# Mutations in a minibinder designed against galectin

The target is a galectin from Boreoeutheria.

Target sequence: MSGRYNVPYRTLVPEGFGVGTVMIVRGVVHTRADRFYINLLCSDDPGSETVLHFNPRLDESTVVFNTLKCGEWGPEERGLGIPFQRGQKFHLLLVASKRGFKVVVADSEYHHFVYRLPPERARLLEIGGDVQLELVEIF

Starting binder sequence: MSEEEVKRVLRKILRLIAEKDDDLAVGFAIEVRDLYVAGDYELVRRLLEFLEENPAADGAERYRQAKSFLESQ

Modelled complex:
């Protein structure tokens, strides 16, 4: 099993992150983490729209969700509490469902982010910030 | 099955299940995630081979087949 990922981690999603796509992430939050993020991007261009910005903020004890559309961030959505702890291993599942992205941490659905841009346009994954990655798989 | 074939088949099955019921798709994805995290890649391969060898009419039947297979292991 691959045990090494360079952070920030970037990989193509050639068919897009459309309905039915699933991502599995196993990682460890840094012991002094402030924030980490998962971005589903339309391209690697500097002005790329961001279909999903998923941003756990340990320093604010919440997770912020947003979309960058037409050069502008939309309204922030914040999940209830935060299912991550500094120094903690986590198991994340991201599912592109019919109406939005469902985020599952451990065995509980944490949040459902209704699509603001078509999910199939997300063709590049980026994970960065105060996180160590152990497994990243997209199906 | 190769790793690439595993991913292709898994995506096909998830799409079929999700077309029927998003909650079933999440449930199936949790099962697959737990196998991957535990390093049970061979069981994932056997599950997918079983599902490919036993076609189903829709995603709900596909999900039931997967659960039954895993419970028998």
């Amino acid at each position: 099993m691959s045990g090494r990922y360079n952070v920030p981690y970037r990989t193509l999603v050639p068919e897009g992150f459309g309905v039915g796509t699933v991502m599995i992430v196993r990682g460890v939050v840094h012991t002094r983490a402030d924030r980490f993020y998962i971005n589903l991007l339309c391209s690697d261009d500097p002005g790329s729209e961001t279909v999903l910005h998923f941003n756990p903020r340990l320093d604010e004890s919440t997770v912020v969700f947003n979309t960058l559309k037409c050069g502008e961030w939309g309204p922030e959505e914040r999940g209830l509490g935060i299912p991550f702890q500094r120094g903690q291993k986590f198991h994340l599942l991201l599912v592109a469902s019919k109406r939005g992205f469902k985020v599952v941490v451990a065995d509980s659905e944490y949040h459902h982010f209704v699509y603001r841009l078509p999910p199939e346009r997300a063709r590049l994954l980026e994970i960065g910030g105060d996180v160590q990655l152990e497994l990243v798989e997209i199906f | 099955m190769s790793e690439e074939e595993v991913k292709r088949v898994l995506r096909k099955i998830l799409r079929l299940i999700a077309e029927k019921d998003d909650d079933l798709a999440v449930g199936f994805a949790i099962e697959v995630r737990d196998l991957y995290v535990a390093g049970d890649y061979e069981l994932v391969r056997r599950l997918l081979e079983f599902l490919e060898e036993n076609p189903a009419a829709d995603g709900a039947e596909r999900y039931r087949q997967a659960k039954s297979f895993l419970e028998s292991q």

Nothing here is measured in a laboratory: every structure, and every effect judged from it, is a computational prediction.

1. A29V+Y41D greatly reduces predicted binding relative to the starting design, which remains the running best. In binder helix 2, Ala29 lies against target Val22 and Leu93. The bulkier valine keeps Val22 but trades Leu93 for target Val95, and binder Ile30 leaves target Val104. Position 41, in helix 3, has no steady target contact with either residue. Crowding at 29 is plausible, but the mutations are not separated.

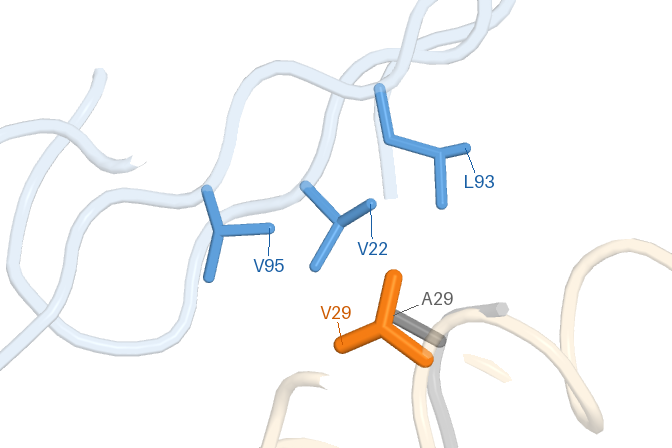
A29V beside target Val22, Leu93 and Val95, with the old side chain in gray, the new one in orange and target residues in blue. Here and below, any dashes link polar atoms that lie close in one sampled model; the description keeps to bonds found in a majority of the models.

2. R11F is strongly disfavored by the calculation. In binder helix 1, Arg11 forms a salt bridge with target Glu15, hydrogen-bonds to target Thr21 and the Phe139 backbone, and rests against Phe139. A phenyl ring cannot supply those polar interactions. The variant cannot be placed reliably, so its contacts are unknown.

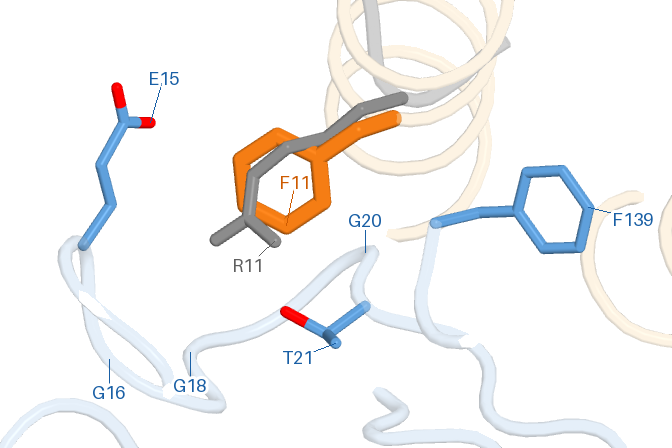
R11F with target Glu15, Thr21, Phe139 and nearby glycines.

3. With R11M, computed binding also falls steeply, and the binding geometry is again uncertain. Methionine is long and flexible but uncharged, which suggests that reach alone cannot replace arginine's charged, hydrogen-bonding tip.

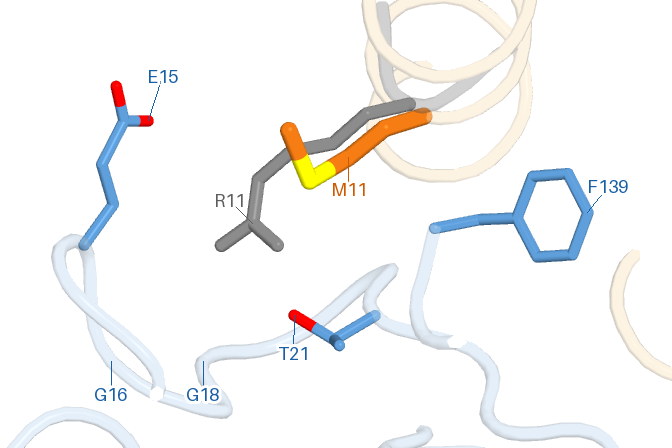
R11M near target Glu15, Thr21 and Phe139.

4. R15S reduces predicted binding. Binder Arg15, a turn further along helix 1, hydrogen-bonds to the backbone of target Val19 and covers target Gly20. Serine only grazes them and is probably too short to engage this backbone. Binder Arg11 also loses its hydrogen bond to target Phe139.

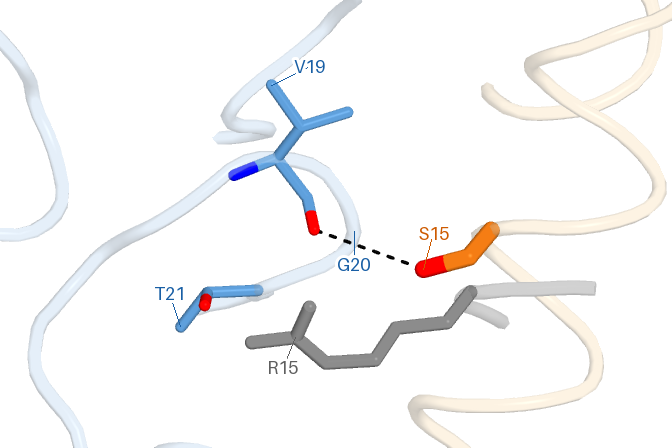
R15S opposite target Val19, Gly20 and Thr21.

5. I30Y+R33K sends computed binding sharply down. In binder helix 2, Arg33 lies across target Ile24 and Leu93, hydrogen-bonds to the target Ala106 backbone and pairs with target Asp107. Lysine retains only Ile24. At binder position 30, isoleucine touches target Val104, whereas tyrosine also spreads onto Leu93 and Asp107. The ring may take space that residue 33 needs, though either mutation could be responsible.

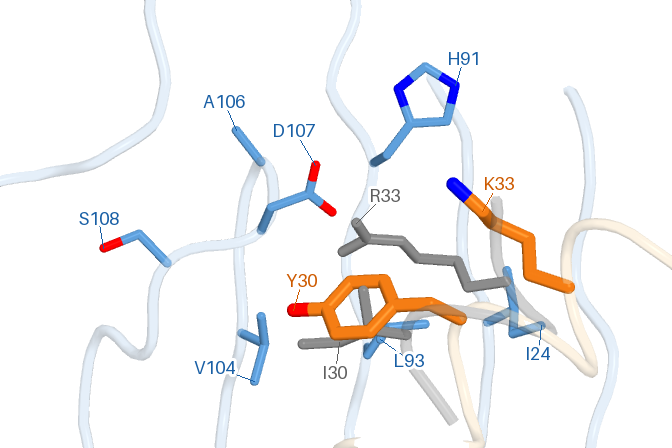
I30Y+R33K among target residues including Ile24, Leu93, Val104 and Asp107.

6. L14F+K20Q improves predicted binding and becomes the running best. In binder helix 1, Leu14 contacts target Val22, while phenylalanine reaches both Val22 and target Phe139. Binder Arg15 gains hydrogen bonds to the target backbone at Gly20 and Phe139, although Arg11 loses its bond to target Thr21. Binder position 20 has no lasting target contact before or after. Fuller coverage of a hydrophobic patch by the ring is the likelier explanation, but L14F is not tested alone.

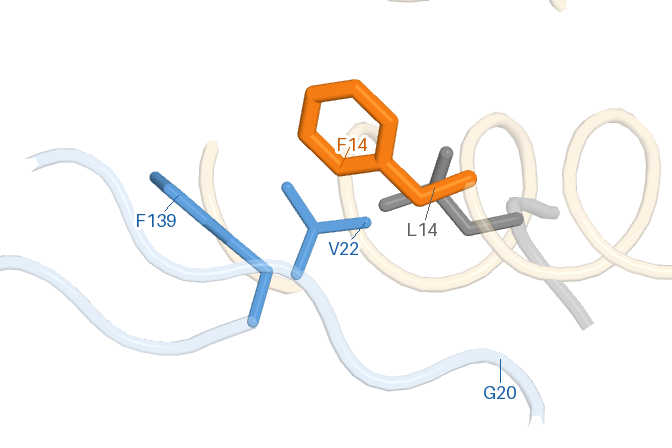
L14F with target Gly20, Val22 and Phe139.

7. The calculation strongly disfavors R33Q relative to the new running best. Glutamine rests on target Ile24 and Leu93, but lacks the binder arginine's contact with target His91, hydrogen bond to Ala106 and salt bridge with Asp107. A shorter, neutral side chain apparently serves the hydrophobic surface while leaving its polar edge unsatisfied.

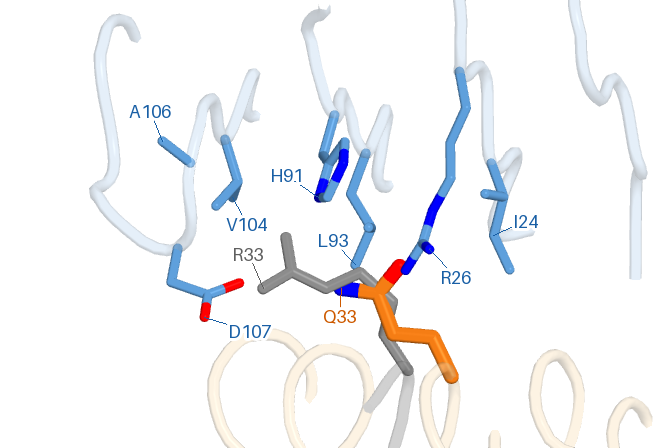
R33Q and target residues including Ile24, His91, Leu93, Ala106 and Asp107.

8. Y36V lowers computed binding. Tyr36, in binder helix 2, leans on target Phe139; valine touches that residue as well as target Ile24 and Leu135. Local contacts therefore do not explain the decline. Binder Arg15 loses its backbone partners, target Gly20 and Phe139, so the smaller residue may alter how the binder sits.

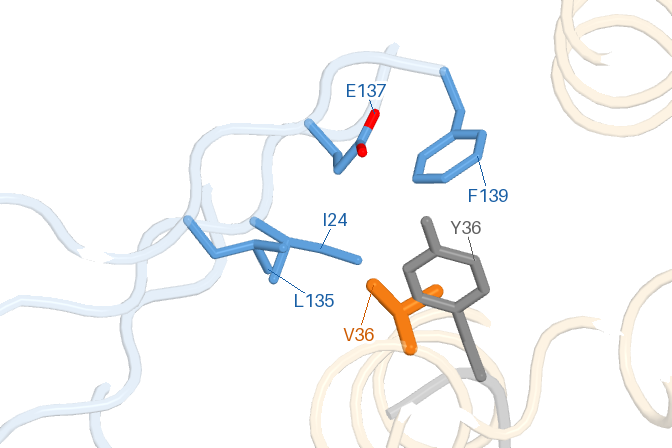
Y36V beside target Ile24, Leu135, Glu137 and Phe139.

9. R11L greatly reduces predicted binding. In the running best, binder Arg11 simply lies against target Phe139, as does leucine, so direct contacts offer little explanation. Nearby, binder Phe14 shifts from Phe139 toward target Gly20 and Val95, and binder Arg15 exchanges its backbone hydrogen bonds for a salt bridge with target Glu15. Arginine at 11 may help position helix 1.

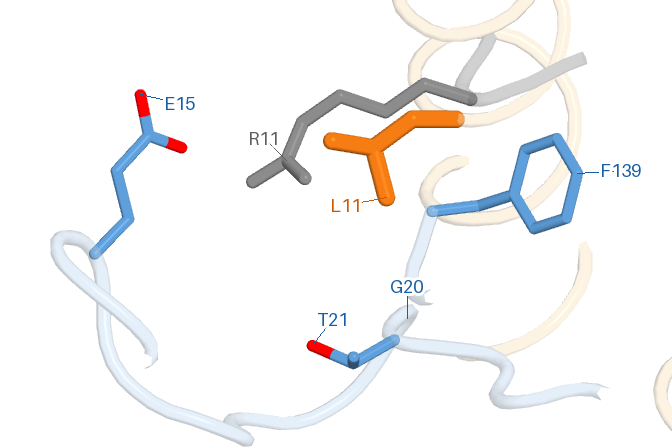
R11L with target Glu15, Gly20, Thr21 and Phe139.

10. D21Y+R33K leaves predicted binding essentially unchanged and is not carried forward. Asp21, in a binder loop, hydrogen-bonds to target Ser97, touches Lys98 and pairs with Arg99 and Lys102; tyrosine holds none of these. Binder Lys33 lies on target Ile24, His91 and Leu93 and, unlike in variant 5, keeps the salt bridge with Asp107. Lysine may suffice when that pairing survives, although the mutations could have offsetting effects.

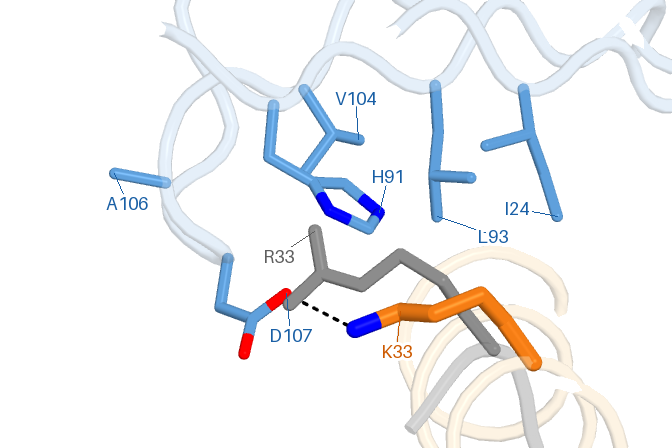
R33K near target Ile24, His91, Leu93 and Asp107.

11. For K7W+R33N, computed binding goes far down. Lys7, in binder helix 1, pairs with target Glu137 and touches Phe139, while binder Arg33 pairs with target Asp107. Both replacements remove a positive charge facing an acidic residue, a plausible cause. No dependable arrangement emerges for the complex, and the separate effects are unknown.

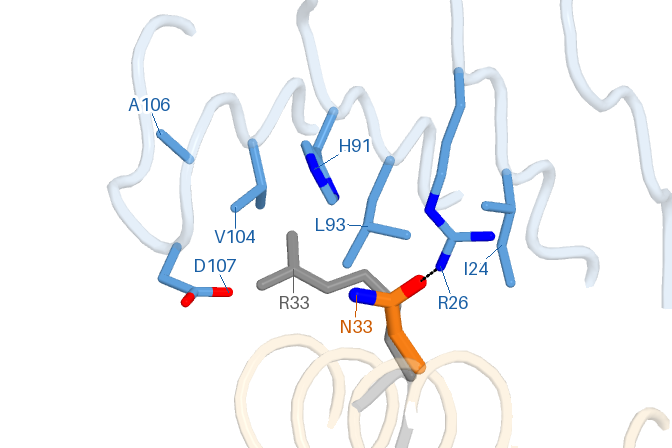
R33N with target residues including Ile24, Leu93, Ala106 and Asp107.

12. Q20E+L48A is favored by the calculation, and both mutations join the running best. Neither binder position, 20 in helix 1 or 48 in helix 3, steadily touches the target before or after, so direct contacts do not explain the gain. Elsewhere, binder Asp23 gains a salt bridge with target Lys102, and binder Ala29 settles on target Val22 and Leu93. An indirect effect of charge or helix packing is possible.

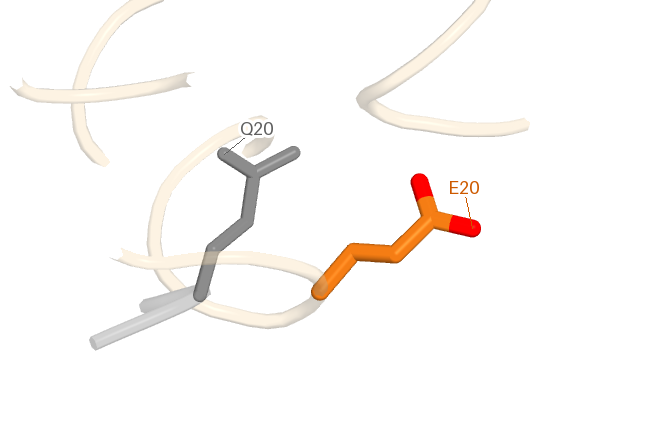
Q20E, with no target residue close enough to be drawn.

13. Predicted binding is reduced by E3F+V32L. Replacing Glu3 in binder helix 1 removes a negative charge near target Glu137, but phenylalanine finds no stable partner. In binder helix 2, Val32 contacts target Phe139, whereas leucine merely brushes target Ile24. Lost packing may outweigh any relief of repulsion, though the pair leaves this unresolved.

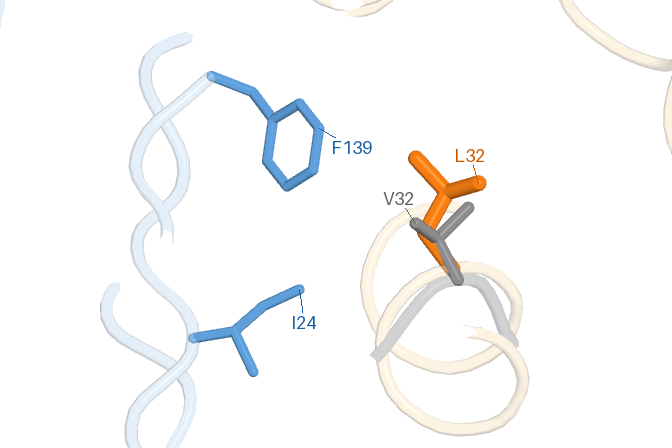
V32L beside target Ile24 and Phe139.

14. K7E+L10Q causes a large drop in computed binding. Both binder helix 1 positions still touch target Phe139. However, the salt bridge from Lys7 to target Glu137 gives way to neighboring negative charges, and polar glutamine replaces leucine against the aromatic ring. Either mismatch could contribute.

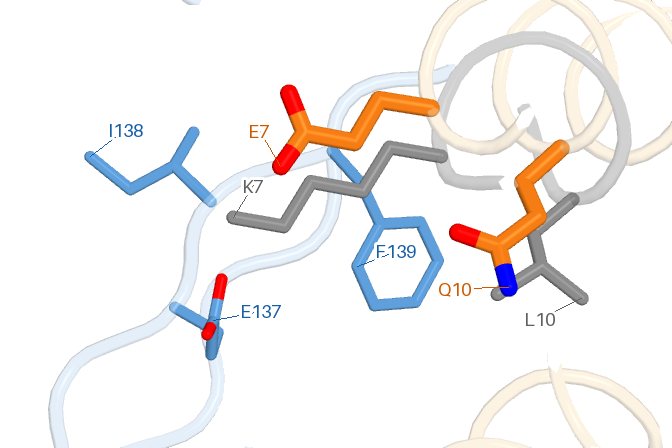
K7E+L10Q opposite target Glu137, Ile138 and Phe139.

15. Y36H is disfavored by the calculation. Binder Tyr36 now contacts target Ile24 and Glu137; histidine keeps Ile24 but meets Phe139 instead of Glu137. Neighboring binder Val37 loses its packing against target Arg26. Together with Y36V, this suggests that tyrosine's larger ring and longer reach suit the site.

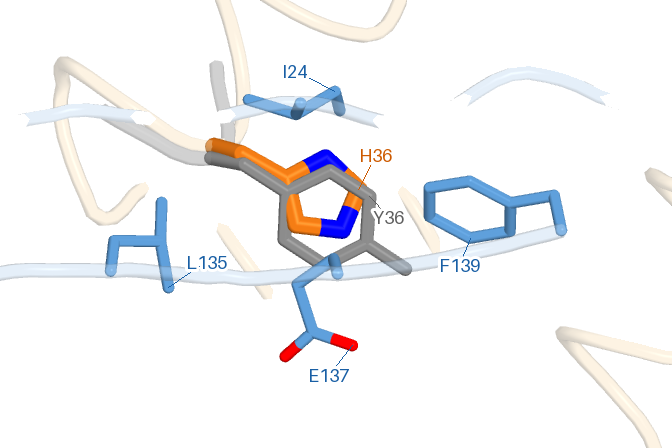
Y36H with target Ile24, Leu135, Glu137 and Phe139.

16. With R33H, predicted binding is much reduced. Histidine preserves the binder arginine's contacts with target Ile24 and His91, but not with Leu93, Ala106 or Asp107. Binder Val37 also releases target Arg26. Short and mostly neutral, histidine appears unable to span the hydrophobic surface and pair with the acid beyond.

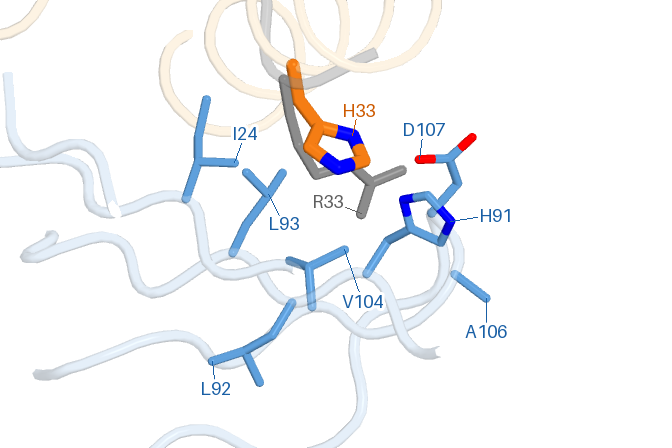
R33H among target residues including Ile24, His91, Leu93 and Asp107.

17. R33F lowers computed binding by a wide margin. The ring abandons the arginine's partners, including target Asp107, for target Val22 and Phe139, while binder Leu10 and Val32 lose Phe139. The binder sits differently, suggesting that hydrophobic bulk cannot replace the polar anchoring at position 33.

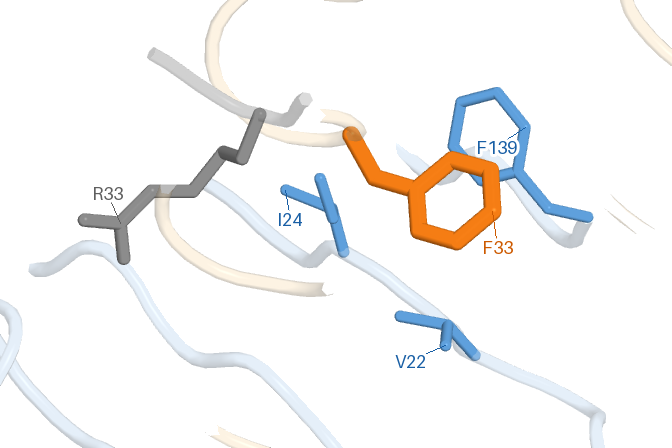
R33F near target Val22, Ile24 and Phe139, with the old binder laid onto the new pose.

18. Computed binding goes up with A18L, which is carried into the running best. Ala18, late in binder helix 1, scarcely reaches target Lys98. Leucine rests against target Ser97, and its backbone hydrogen-bonds to Lys98. Binder Asp22 also gains a salt bridge with that lysine. The larger side chain probably fills a gap beside this target loop and steadies the surrounding polar contacts.

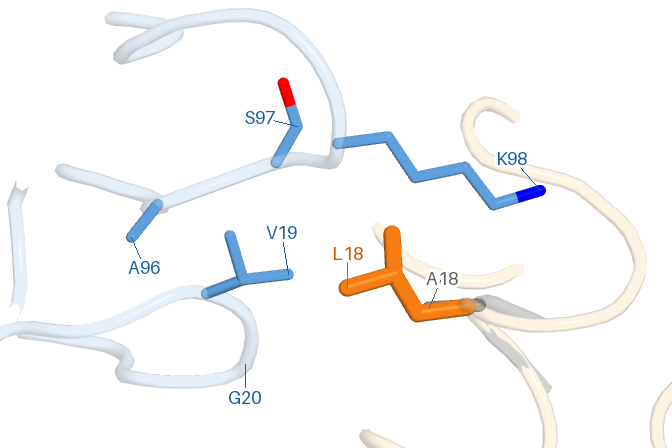
A18L with target Val19, Gly20, Ala96, Ser97 and Lys98.

19. E19Q+D22K is heavily disfavored by the calculation. Asp22, in binder helix 2, pairs with target Lys98 and Lys102; lysine instead brings a like charge near Lys102. In binder helix 1, Gln19 lacks the backbone hydrogen bond that Glu19 makes to Lys98. Binder Leu18 loses its equivalent bond, and binder Asp23 its salt bridge with Lys102. Charge reversal is the probable cause, although E19Q may contribute.

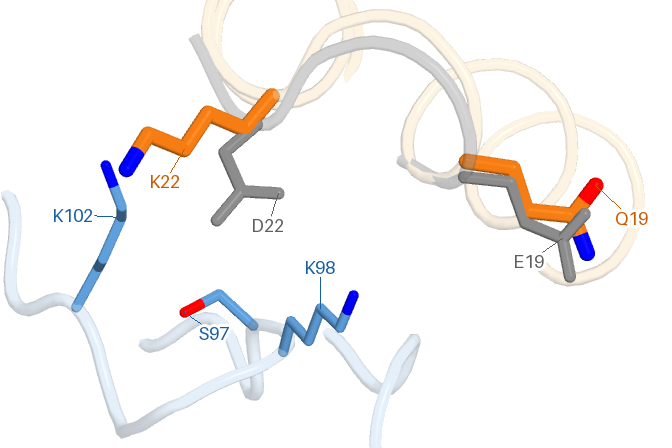
E19Q+D22K beside target Ser97, Lys98 and Lys102.

The overall best design is variant 18, which carries L14F+A18L+K20E+L48A relative to the start. Its predicted binding is greatly improved over the starting design, and its interface is modelled with confidence.

Final binder sequence: MSEEEVKRVLRKIFRLILEEDDDLAVGFAIEVRDLYVAGDYELVRRLAEFLEENPAADGAERYRQAKSFLESQ

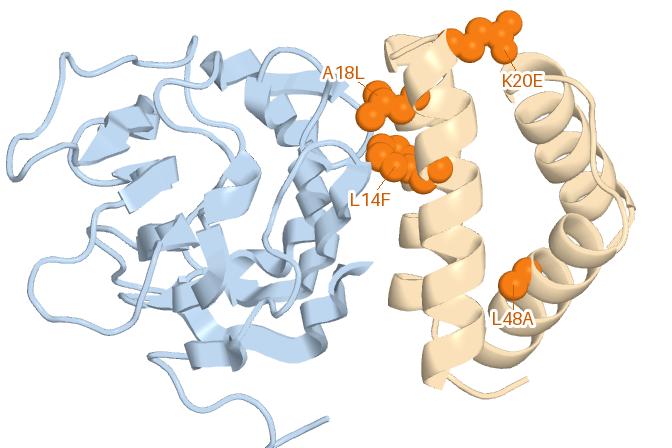
The final complex, with the target in pale blue, the binder in pale orange and side chains that differ from the start as orange spheres.

The predictions favor a binder whose first two helices cover the target's hydrophobic strand surface at Val22, Ile24, Leu93, Val95, Val104 and Phe139. In the best design, binder Leu10, Phe14, Ala29, Ile30, Val32 and Tyr36 provide this cover, and Leu18 extends it to the adjacent loop. Single mutations support leucine over alanine at 18, and tyrosine over valine or histidine at 36. The case for an aromatic residue at 14, a small one at 29 and the original aliphatic residues at 10, 30 and 32 rests on paired mutations.

Around this patch, the calculation favors long basic side chains and complementary charges. Binder position 33 needs a positive group that reaches target Asp107, with arginine more dependable than lysine. Arginine is also preferred at binder position 11, beside target Phe139, and at 15, where it reaches the target backbone. Paired mutations further point to binder Lys7 opposite target Glu137, and binder Asp22 opposite target Lys98 and Lys102. The predictions argue against hydrophobic replacements at 11, serine at 15, neutral residues at 33 and reversed charges at 7 or 22.